A methionine on a short loop between two strands marked this site on a methionine--tRNA ligase from the bacterial candidate phyla. The starting binder, an antibody Fv, met it with both its heavy chain (HC) and its light chain (LC). All structures and binding effects described here were computed, not measured, and should be read as predictions.

Target sequence: MATIDDFHKIEMKVGTIISTEEIEGSDKLLKLKVDFGEESPRQVLSGIKNKVSTEALVGKQFPFVTNLEPRKMMGLESQAMILGAGDGEVFALFNPTNEVPSGTKLK

Starting design: VH: QITLKESGPTLVKPTQTLTLTCTFSGFSFTGSLIVMSWIRQPPGKALEWLALILADGLKMNNPSLKSRLTVTKDTSKNQVVLTMTNMDPVDTATYYCARATLDIGYGYWGQGTLVTVSS VL: DIQMTQSPSSLSTSVGDRVTITCRASQGIYDGLAWYQQKPGKAPKLLIYEASTLASGVASRFSGSGSGTDFTFTISSLQPEDVATYFCQQLYDVPLTFGQGTKLEIK

In silico complex, binder last:
């Protein structure tokens, strides 16, 4: 049984996606620039390209895990993880019901 | 159709500098997730990754070769160039140009060019 | 550097047999692993990426599984044209190291 202390080990924040980059030759991967209210946006590499439209992403807010060890792809880091729900055929992302400042913590 | 082709000398003397050019077609080297690389294979041995370069100019070299490697690109000519200094007979290998994306790995390879280093 | 230990070094078996090759990483690499087939005098051909995803145009008898440090490559029913050397490669961090290879032959 997880405790509240276990829950608090994971840091989750609302991020605003500033931009997305698709790349020729990649069917799954998007490069996101995400604002968390920090000095500069974070780079996030996420396998959601075929699961959501870029229109649903840019300028919108989503929950991210922000304190995991960065995942590497060929030595490049992904600095947060977007939260999604699904098991393949069904996939969804989450938006706040109201706009909040970038970097607002989830609790 | 994506193609890659290595060109350059096939015989090099010890201590000389090797320069190999990869000329590619069928894609634009403008996306930040496209990775161009040099990979070599000594006869009968395992593949060894040498270096990568991305469209924005980010470069990473195999640290086991120290500062012997330089990789550059010429986007207008669709070329990536490997320069390797102080060649030695142990550097005899087939040299491949290869293209990857970060999430897929090396899906496109040139035919390779055998470079022999001997006196 | 992340070392990739491949087993067995060679394998001789019969047409129609199931073939299993393993690859172990010296540290966790998530699913950042690819499998290649190489025939003599030819460049490697990508078969599997992200540990388990079949590359475009690759026969369905090839498969991959695993995550973290332990990975498996399987040919469900060996065909004569599958005689080759097979390599794994980790794509997590530079240098992007290869396994030493498994030479597959038919009895």
């Amino acid at each position: 049984m997880a405790t509240i202390d276990d829950f608090h080990k994971i840091e989750m924040k609302v991020g605003t996606i500033i931009s997305t980059e698709e790349i020729e030759g990649s069917d799954k991967l998007l490069k996101l620039k995400v604002d968390f209210g920090e000095e500069s946006p974070r780079q996030v590499l996420s396998g959601i390209k075929n699961k959501v439209s870029t229109e649903a992403l840019v300028g919108k807010q989503f929950p991210f895990v922000t304190n995991l060890e960065p995942r590497k792809m060929m030595g490049l880091e992904s600095q947060a993880m977007i939260l999604g729900a699904g098991d393949g055929e069904v996939f969804a992302l989450f938006n706040p019901t109201n706009e909040v400042p970038s970097g607002t913590k989830l609790k | 159709q994506i193609t890659l082709k290595e060109s350059g000398p096939t015989l090099v003397k010890p201590t000389q500098t090797l320069t190999l050019t990869c000329t590619f077609s069928g894609f634009s080297f403008t996306g930040s997730l496209i990775v161009m690389s040099w990979i070599r294979q000594p006869p009968g041995k395992a593949l060894e990754w040498l270096a990568l370069i991305l469209a924005d100019g980010l470069k990473m070299n195999n640290p086991s070769l120290k500062s012997r490697l330089t990789v550059t690109k010429d986007t207008s000519k669709n070329q990536v160039v490997l320069t390797m200094t102080n060649m030695d007979p142990v550097d005899t290998a087939t040299y491949y140009c290869a293209r990857a994306t970060l999430d897929i790995g090396y899906g496109y390879w040139g035919q390779g060019t055998l470079v022999t280093v001997s006196s | 550097d992340i070392q990739m230990t491949q087993s067995p070094s060679s394998l001789s078996t019969s047409v129609g047999d199931r073939v299993t090759i393993t690859c172990r990483a010296s540290q966790g690499i998530y699913d950042g692993l690819a499998w290649y087939q190489q025939k003599p005098g030819k460049a490697p051909k990508l078969l599997i990426y992200e540990a388990s995803t079949l590359a475009s145009g690759v026969a369905s008898r090839f498969s991959g599984s695993g995550s973290g440090t332990d990975f498996t490559f399987t040919i469900s029913s060996l065909q004569p044209e599958d005689v080759a050397t097979y390599f794994c490669q980790q794509l997590y961090d530079v240098p992007l190291t290869f396994g030493q290879g498994t030479k597959l032959e038919i009895k």

Residues were numbered sequentially along each chain, without an antibody numbering scheme. That methionine, target M74, lay against HC V35, HC L102, LC L91 and LC L96. Nearby, CDR-H1 covered target E21 and I23, while acidic LC residues paired with target K28, R71 and K72. Each variant was compared with the reference, meaning the best design so far.

## Variant 1: HC L102→T

HC L102, in CDR-H3, rested against target M73, M74 and L76. Predicted binding after the swap to threonine was reduced. The variant could not be placed reliably on the target, but a shorter, more polar side chain probably suited this hydrophobic patch poorly.

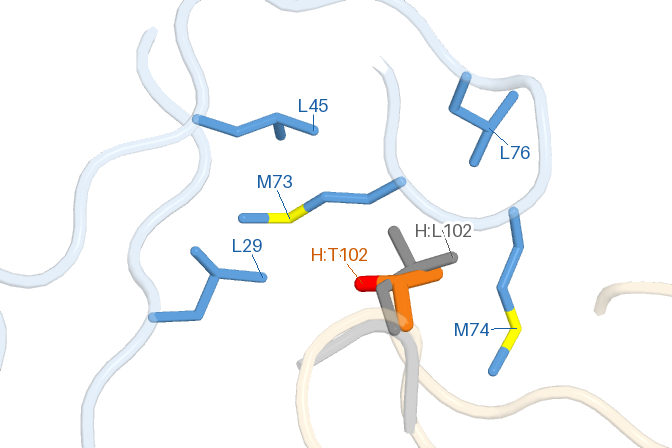
HC L102→T laid onto the reference pose near target M73, M74 and L76, with the old side chain gray, the new one orange and target residues blue. The close-ups each come from a single predicted structure, whose polar contacts are dashed; the discussion ignores those that don't recur across predictions.

## Variant 2: HC L102→H

Histidine replaced the same leucine beside target M73, M74 and L76. Computed affinity was diminished versus the reference. No trustworthy pose emerged; a polar ring may have been costly to bury among nonpolar side chains.

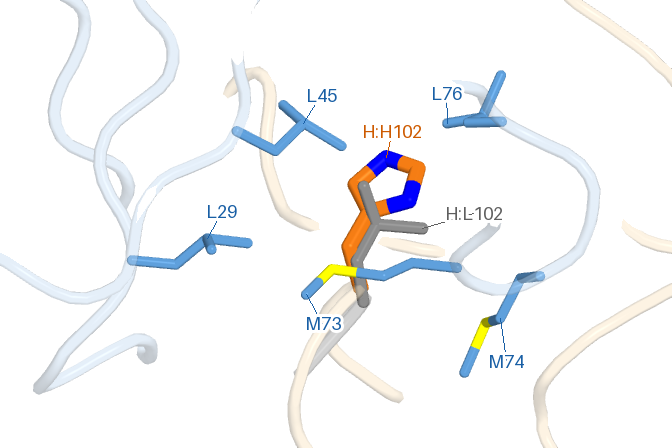
HC L102→H laid onto the reference pose near target M73, M74 and L76.

## Variant 3: HC L33→W

In CDR-H1, HC L33 touched target I23 and L29. Swapping it for tryptophan basically left predicted binding as it was, so leucine stayed. The ring kept target I23 and traded L29 for K31, L45 and L76. Its wider reach apparently brought no net benefit.

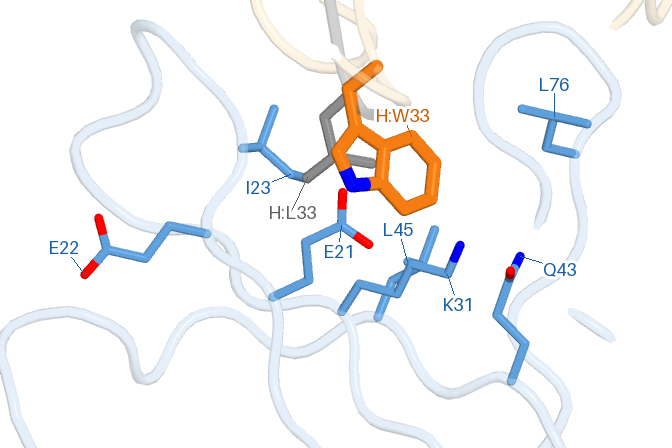
HC L33→W with target I23, K31, L45 and L76.

## Variant 4: HC L102→G

Glycine removed the side chain that had contacted target M73, M74 and L76. Against the reference, the swap was predicted to make a poorer binder. Its placement was uncertain, though glycine would be expected to sacrifice hydrophobic packing and loosen CDR-H3.

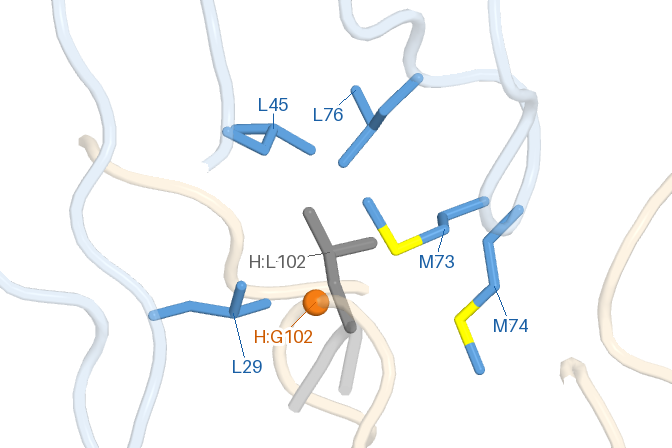
HC L102→G with target M73, M74 and L76.

## Variant 5: HC M60→K

HC M60, in CDR-H2, lay against target G75 and L76. With the swap to lysine, the modelled interaction was reinforced, and this variant became the reference. The lysine made no consistent target contact, so the contacts did not explain the gain.

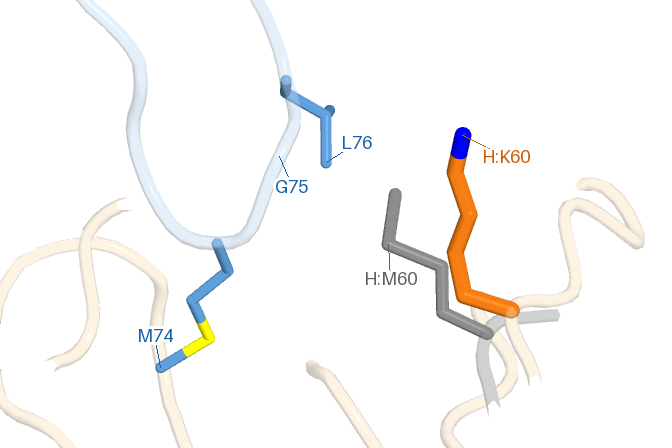
HC M60→K with target M74, G75 and L76.

## Variant 6: LC D93→W

LC D93, in CDR-L3, packed against target K72 and formed a salt bridge with it. Carrying tryptophan there, the modelled complex appeared less stable than the reference. The ring touched target K72, G75, L76 and E77, but the added surface seemingly failed to repay the lost charge pair.

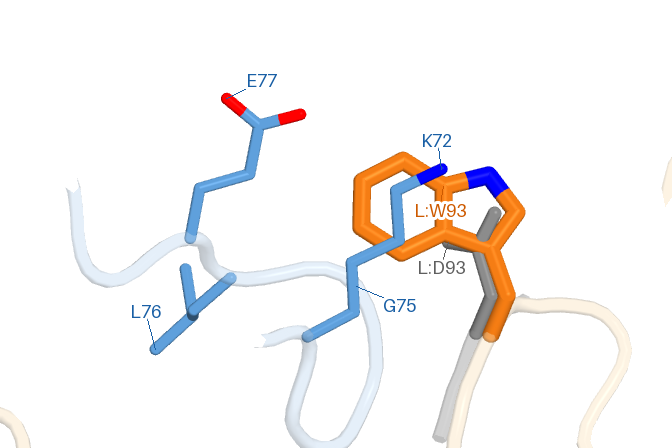
LC D93→W with target K72, G75, L76 and E77.

## Variant 7: LC E50→D

LC E50, in CDR-L2, formed a salt bridge with target K28. Binding after the swap to aspartate was predicted to weaken. The new residue had no lasting contact with the target. Aspartate kept the charge but, one methylene shorter, probably lacked the reach.

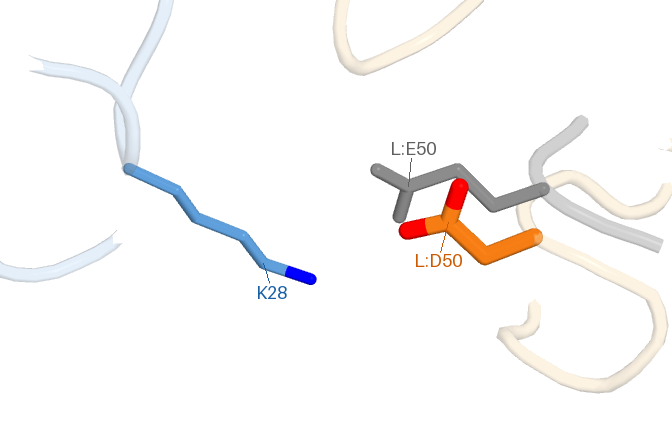
LC E50→D with target K28.

## Variant 8: HC G105→M

HC G105, in CDR-H3, only grazed target M74. With methionine in its place, predicted affinity fell far below the reference. No dependable pose was found. There may have been no room for the side chain, or the loop may have needed glycine's backbone freedom.

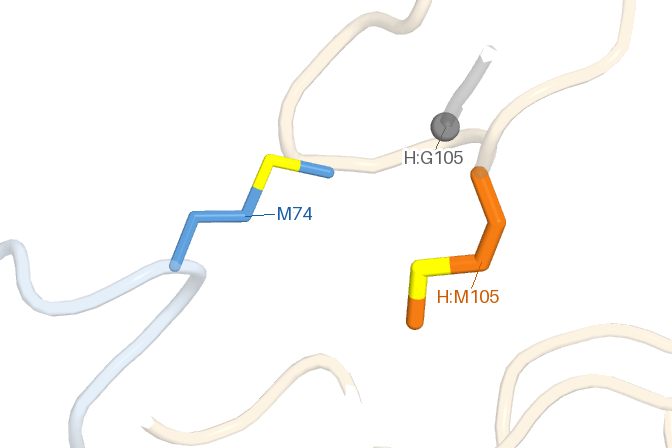
HC G105→M with target M74.

## Variant 9: HC L102→F

Phenylalanine replaced the leucine lying against target M73, M74 and L76. What this did was sharply reduce predicted binding. The binding geometry was left unresolved, but the result suggested that hydrophobicity alone was insufficient: a broad, flat ring probably could not fit where branched leucine had.

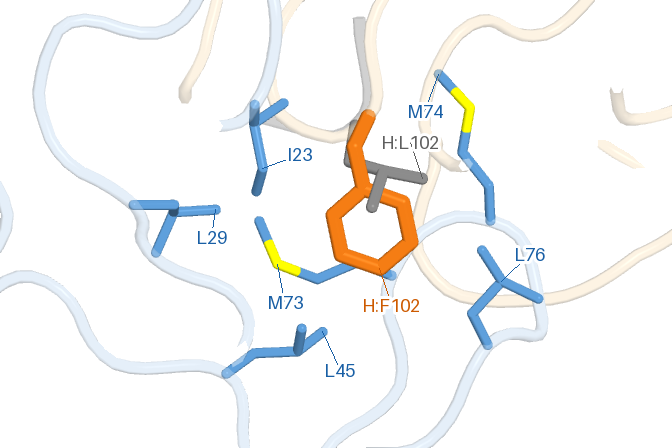
HC L102→F with target L29, L45, M73, M74 and L76.

## Variant 10: LC L91→G

LC L91, in CDR-L3, packed against target M74 and shared a backbone hydrogen bond with it. The swap to glycine was predicted to make a better binder, and it joined HC M60→K in the reference.

Glycine gave up the packing but kept the hydrogen bond, which needed no side chain. Elsewhere, HC S32 gained a hydrogen bond to target K31, and HC L33 reached target E21 and E22. Removing bulk may have let the whole Fv settle differently.

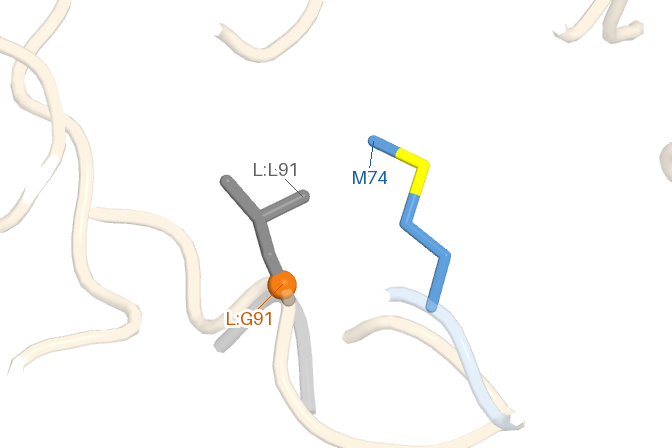
LC L91→G with target M74.

## Variant 11: HC D103→L

HC D103, in CDR-H3, hydrogen-bonded to target S26 and touched target L29. Due to the swap to leucine, the computed interaction was severely undermined. The new contacts could not be established, but leucine's side chain could not accept a hydrogen bond, a plausible cause.

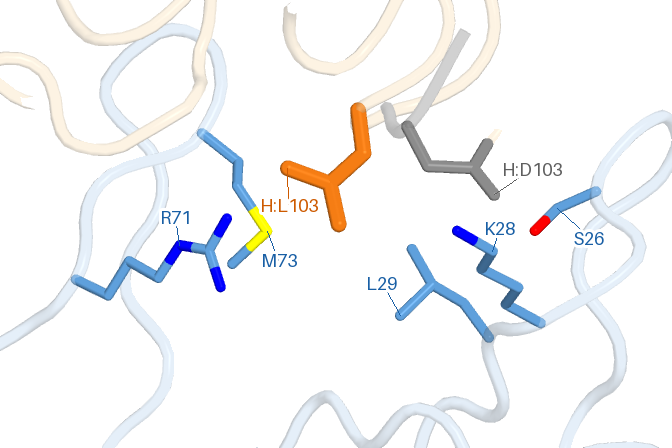
HC D103→L with target S26, K28 and L29.

## Variant 12: HC T101→L

HC T101, also in CDR-H3, leaned on target I23. Carrying leucine there, the modelled complex appeared far more stable than the reference, and the swap was carried forward. Leucine kept target I23 and added G25, while HC D103 gained contact with target M73. The longer nonpolar side chain likely covered the target loop more fully.

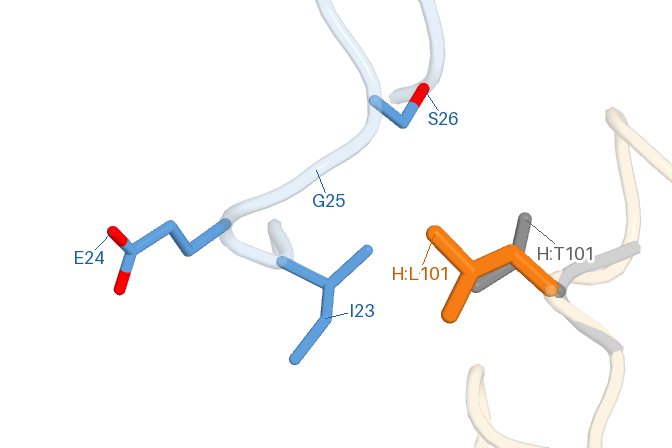
HC T101→L with target I23, E24, G25 and S26.

## Variant 13: LC Y92→L

LC Y92, in CDR-L3, lay along target R71 and K72 and made backbone hydrogen bonds with target M74 and G75. Predicted binding after the swap to leucine was greatly reduced.

Leucine kept the backbone bonds and target K72 but lost R71. HC D103 and I104 also lost target M73 and S26, respectively, although HC L101 reached S26 and LC D31 paired with R71. Tyrosine's flat ring probably suited the target arginine better.

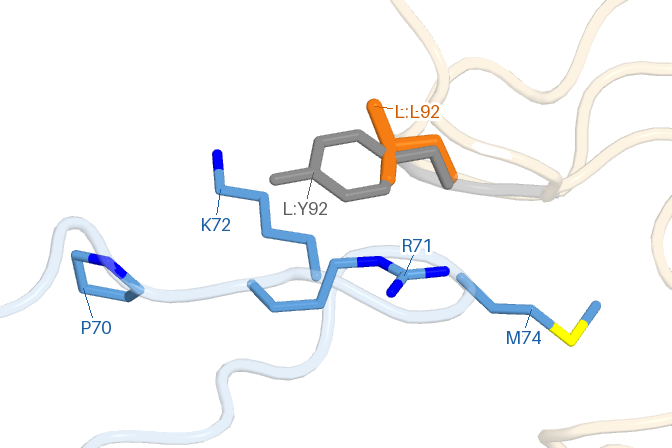
LC Y92→L with target P70, R71, K72 and M74.

## Variant 14: HC S32→Y

HC S32, in CDR-H1, hydrogen-bonded to target E21 and K31. With tyrosine there, computed affinity was heavily diminished versus the reference. No reliable pose resulted. Tyrosine also offered a hydroxyl, but at the end of a bulky ring it was unlikely to reproduce serine's close bonds.

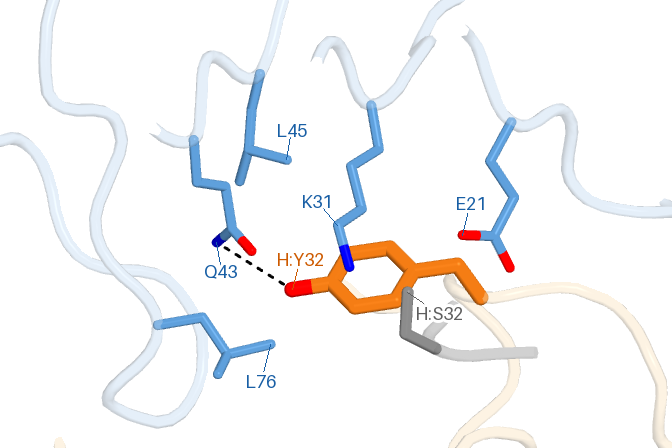
HC S32→Y with target E21, K31 and Q43.

## Variant 15: LC D93→W

This swap returned on a reference that now included LC G91 and HC L101, with LC D93 still paired to target K72. Its effect was to cut predicted binding steeply.

Tryptophan again traded the salt bridge for packing across target K72, G75, L76 and E77. HC L33, D103 and I104 lost target K31, M73 and S26, respectively, while HC L101 gained S26 and LC D31 paired with R71. The results in both backgrounds pointed to the value of the K72 salt bridge.

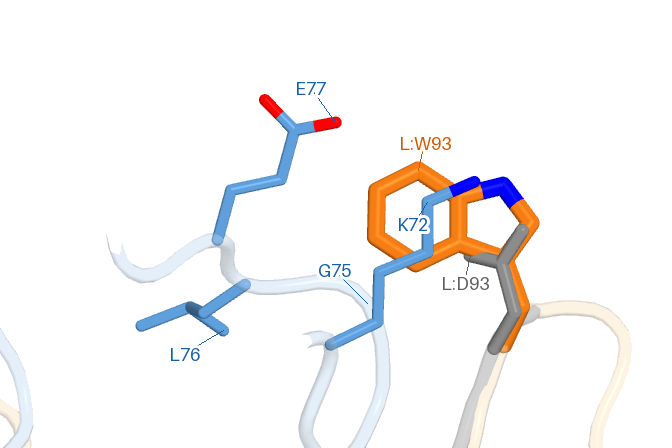
LC D93→W with target K72, G75, L76 and E77.

## Variant 16: LC Y30→R

LC Y30, in CDR-L1, rested on target R71. Against the reference, arginine was predicted to leave the Fv a poorer binder. It still touched R71, but brought positive charges close together, a likely penalty. LC D31 gained a salt bridge to that target arginine, and HC I104 lost target S26.

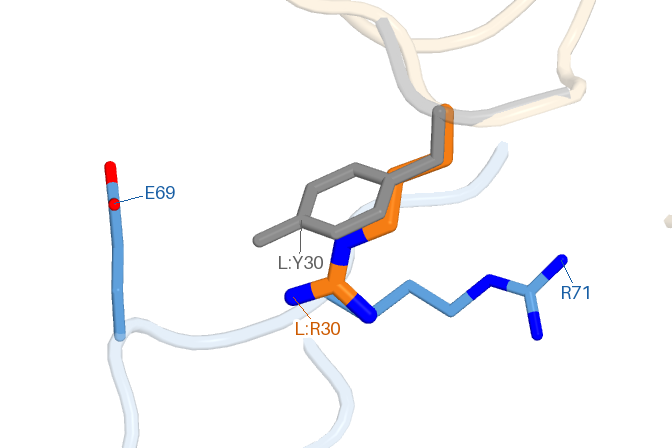
LC Y30→R with target E69 and R71.

## Variant 17: HC L102→V

By now, HC L102 nestled among target L29, L45, M73, M74 and L76. With the swap to valine, the predicted interaction was strongly undermined.

Valine retained only M73 and L76. HC L33 lost target E21 and E22, and HC L101 lost I23, though HC L54 gained L76. Valine was apparently too short to fill the patch, with effects that spread to its neighbours.

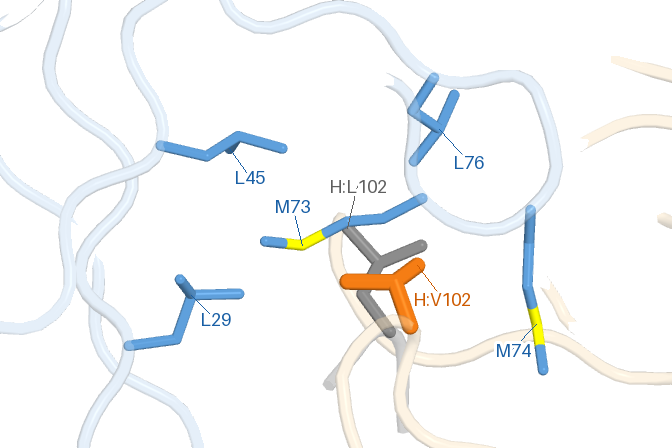
HC L102→V with target L29, L45, M73, M74 and L76.

## Variant 18: HC L54→K

HC L54, in CDR-H2, just brushed target L76. Carrying lysine there, the modelled complex appeared less stable than the reference. Lysine packed against L76 but brought its charge near target K31, and repulsion probably outweighed the added contact.

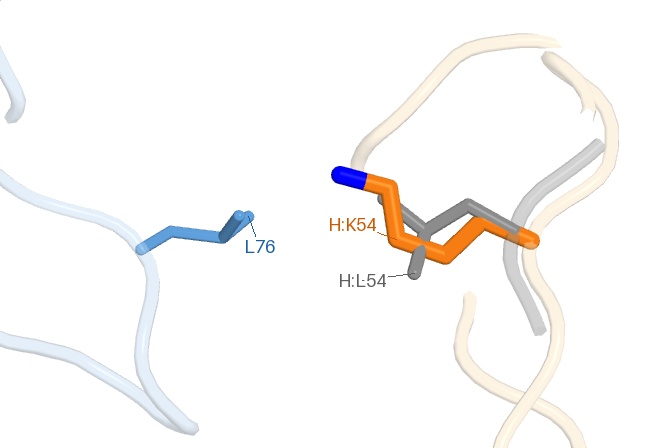
HC L54→K with target L76.

## What the predictions favored

The best design overall was variant 12, combining HC M60→K, LC L91→G and HC T101→L. It was predicted to bind far better than the start, with a confidently modelled interface.

Final design: VH: QITLKESGPTLVKPTQTLTLTCTFSGFSFTGSLIVMSWIRQPPGKALEWLALILADGLKKNNPSLKSRLTVTKDTSKNQVVLTMTNMDPVDTATYYCARALLDIGYGYWGQGTLVTVSS VL: DIQMTQSPSSLSTSVGDRVTITCRASQGIYDGLAWYQQKPGKAPKLLIYEASTLASGVASRFSGSGSGTDFTFTISSLQPEDVATYFCQQGYDVPLTFGQGTKLEIK

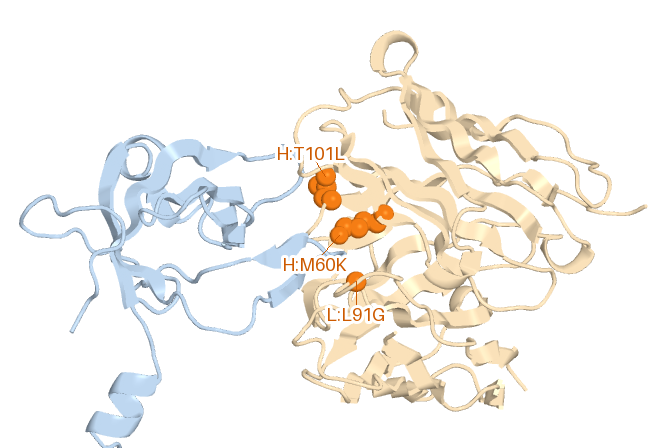
The final complex, with the target pale blue, the binder pale orange and side chains that differ from the start as orange spheres.

The predictions favored a closely fitted CDR-H3. Leucine at HC 102 suited the hydrophobic patch around target M73, M74 and L76 better than every smaller, polar or aromatic replacement tried. Beside it, they preferred leucine at HC 101 against target I23 and G25, aspartate at HC 103 to bond with target S26, and glycine at HC 105.

Around that core, they favored a small hydrogen-bonding serine at HC 32 and glycine at LC 91, with the CDR-L3 backbone holding target M74 and G75. The target's basic residues were best met by tyrosines at LC 30 and 92 for R71, a long glutamate at LC 50 for K28, and aspartate at LC 93 for K72. Lysine was preferred at HC 60 for no evident reason, and HC 33 tolerated tryptophan.

The swaps to avoid, by these predictions, were those that added bulk at HC 32 or 105, traded a salt bridge or hydrogen bond for nonpolar surface, or put positive charge beside target K31 or R71.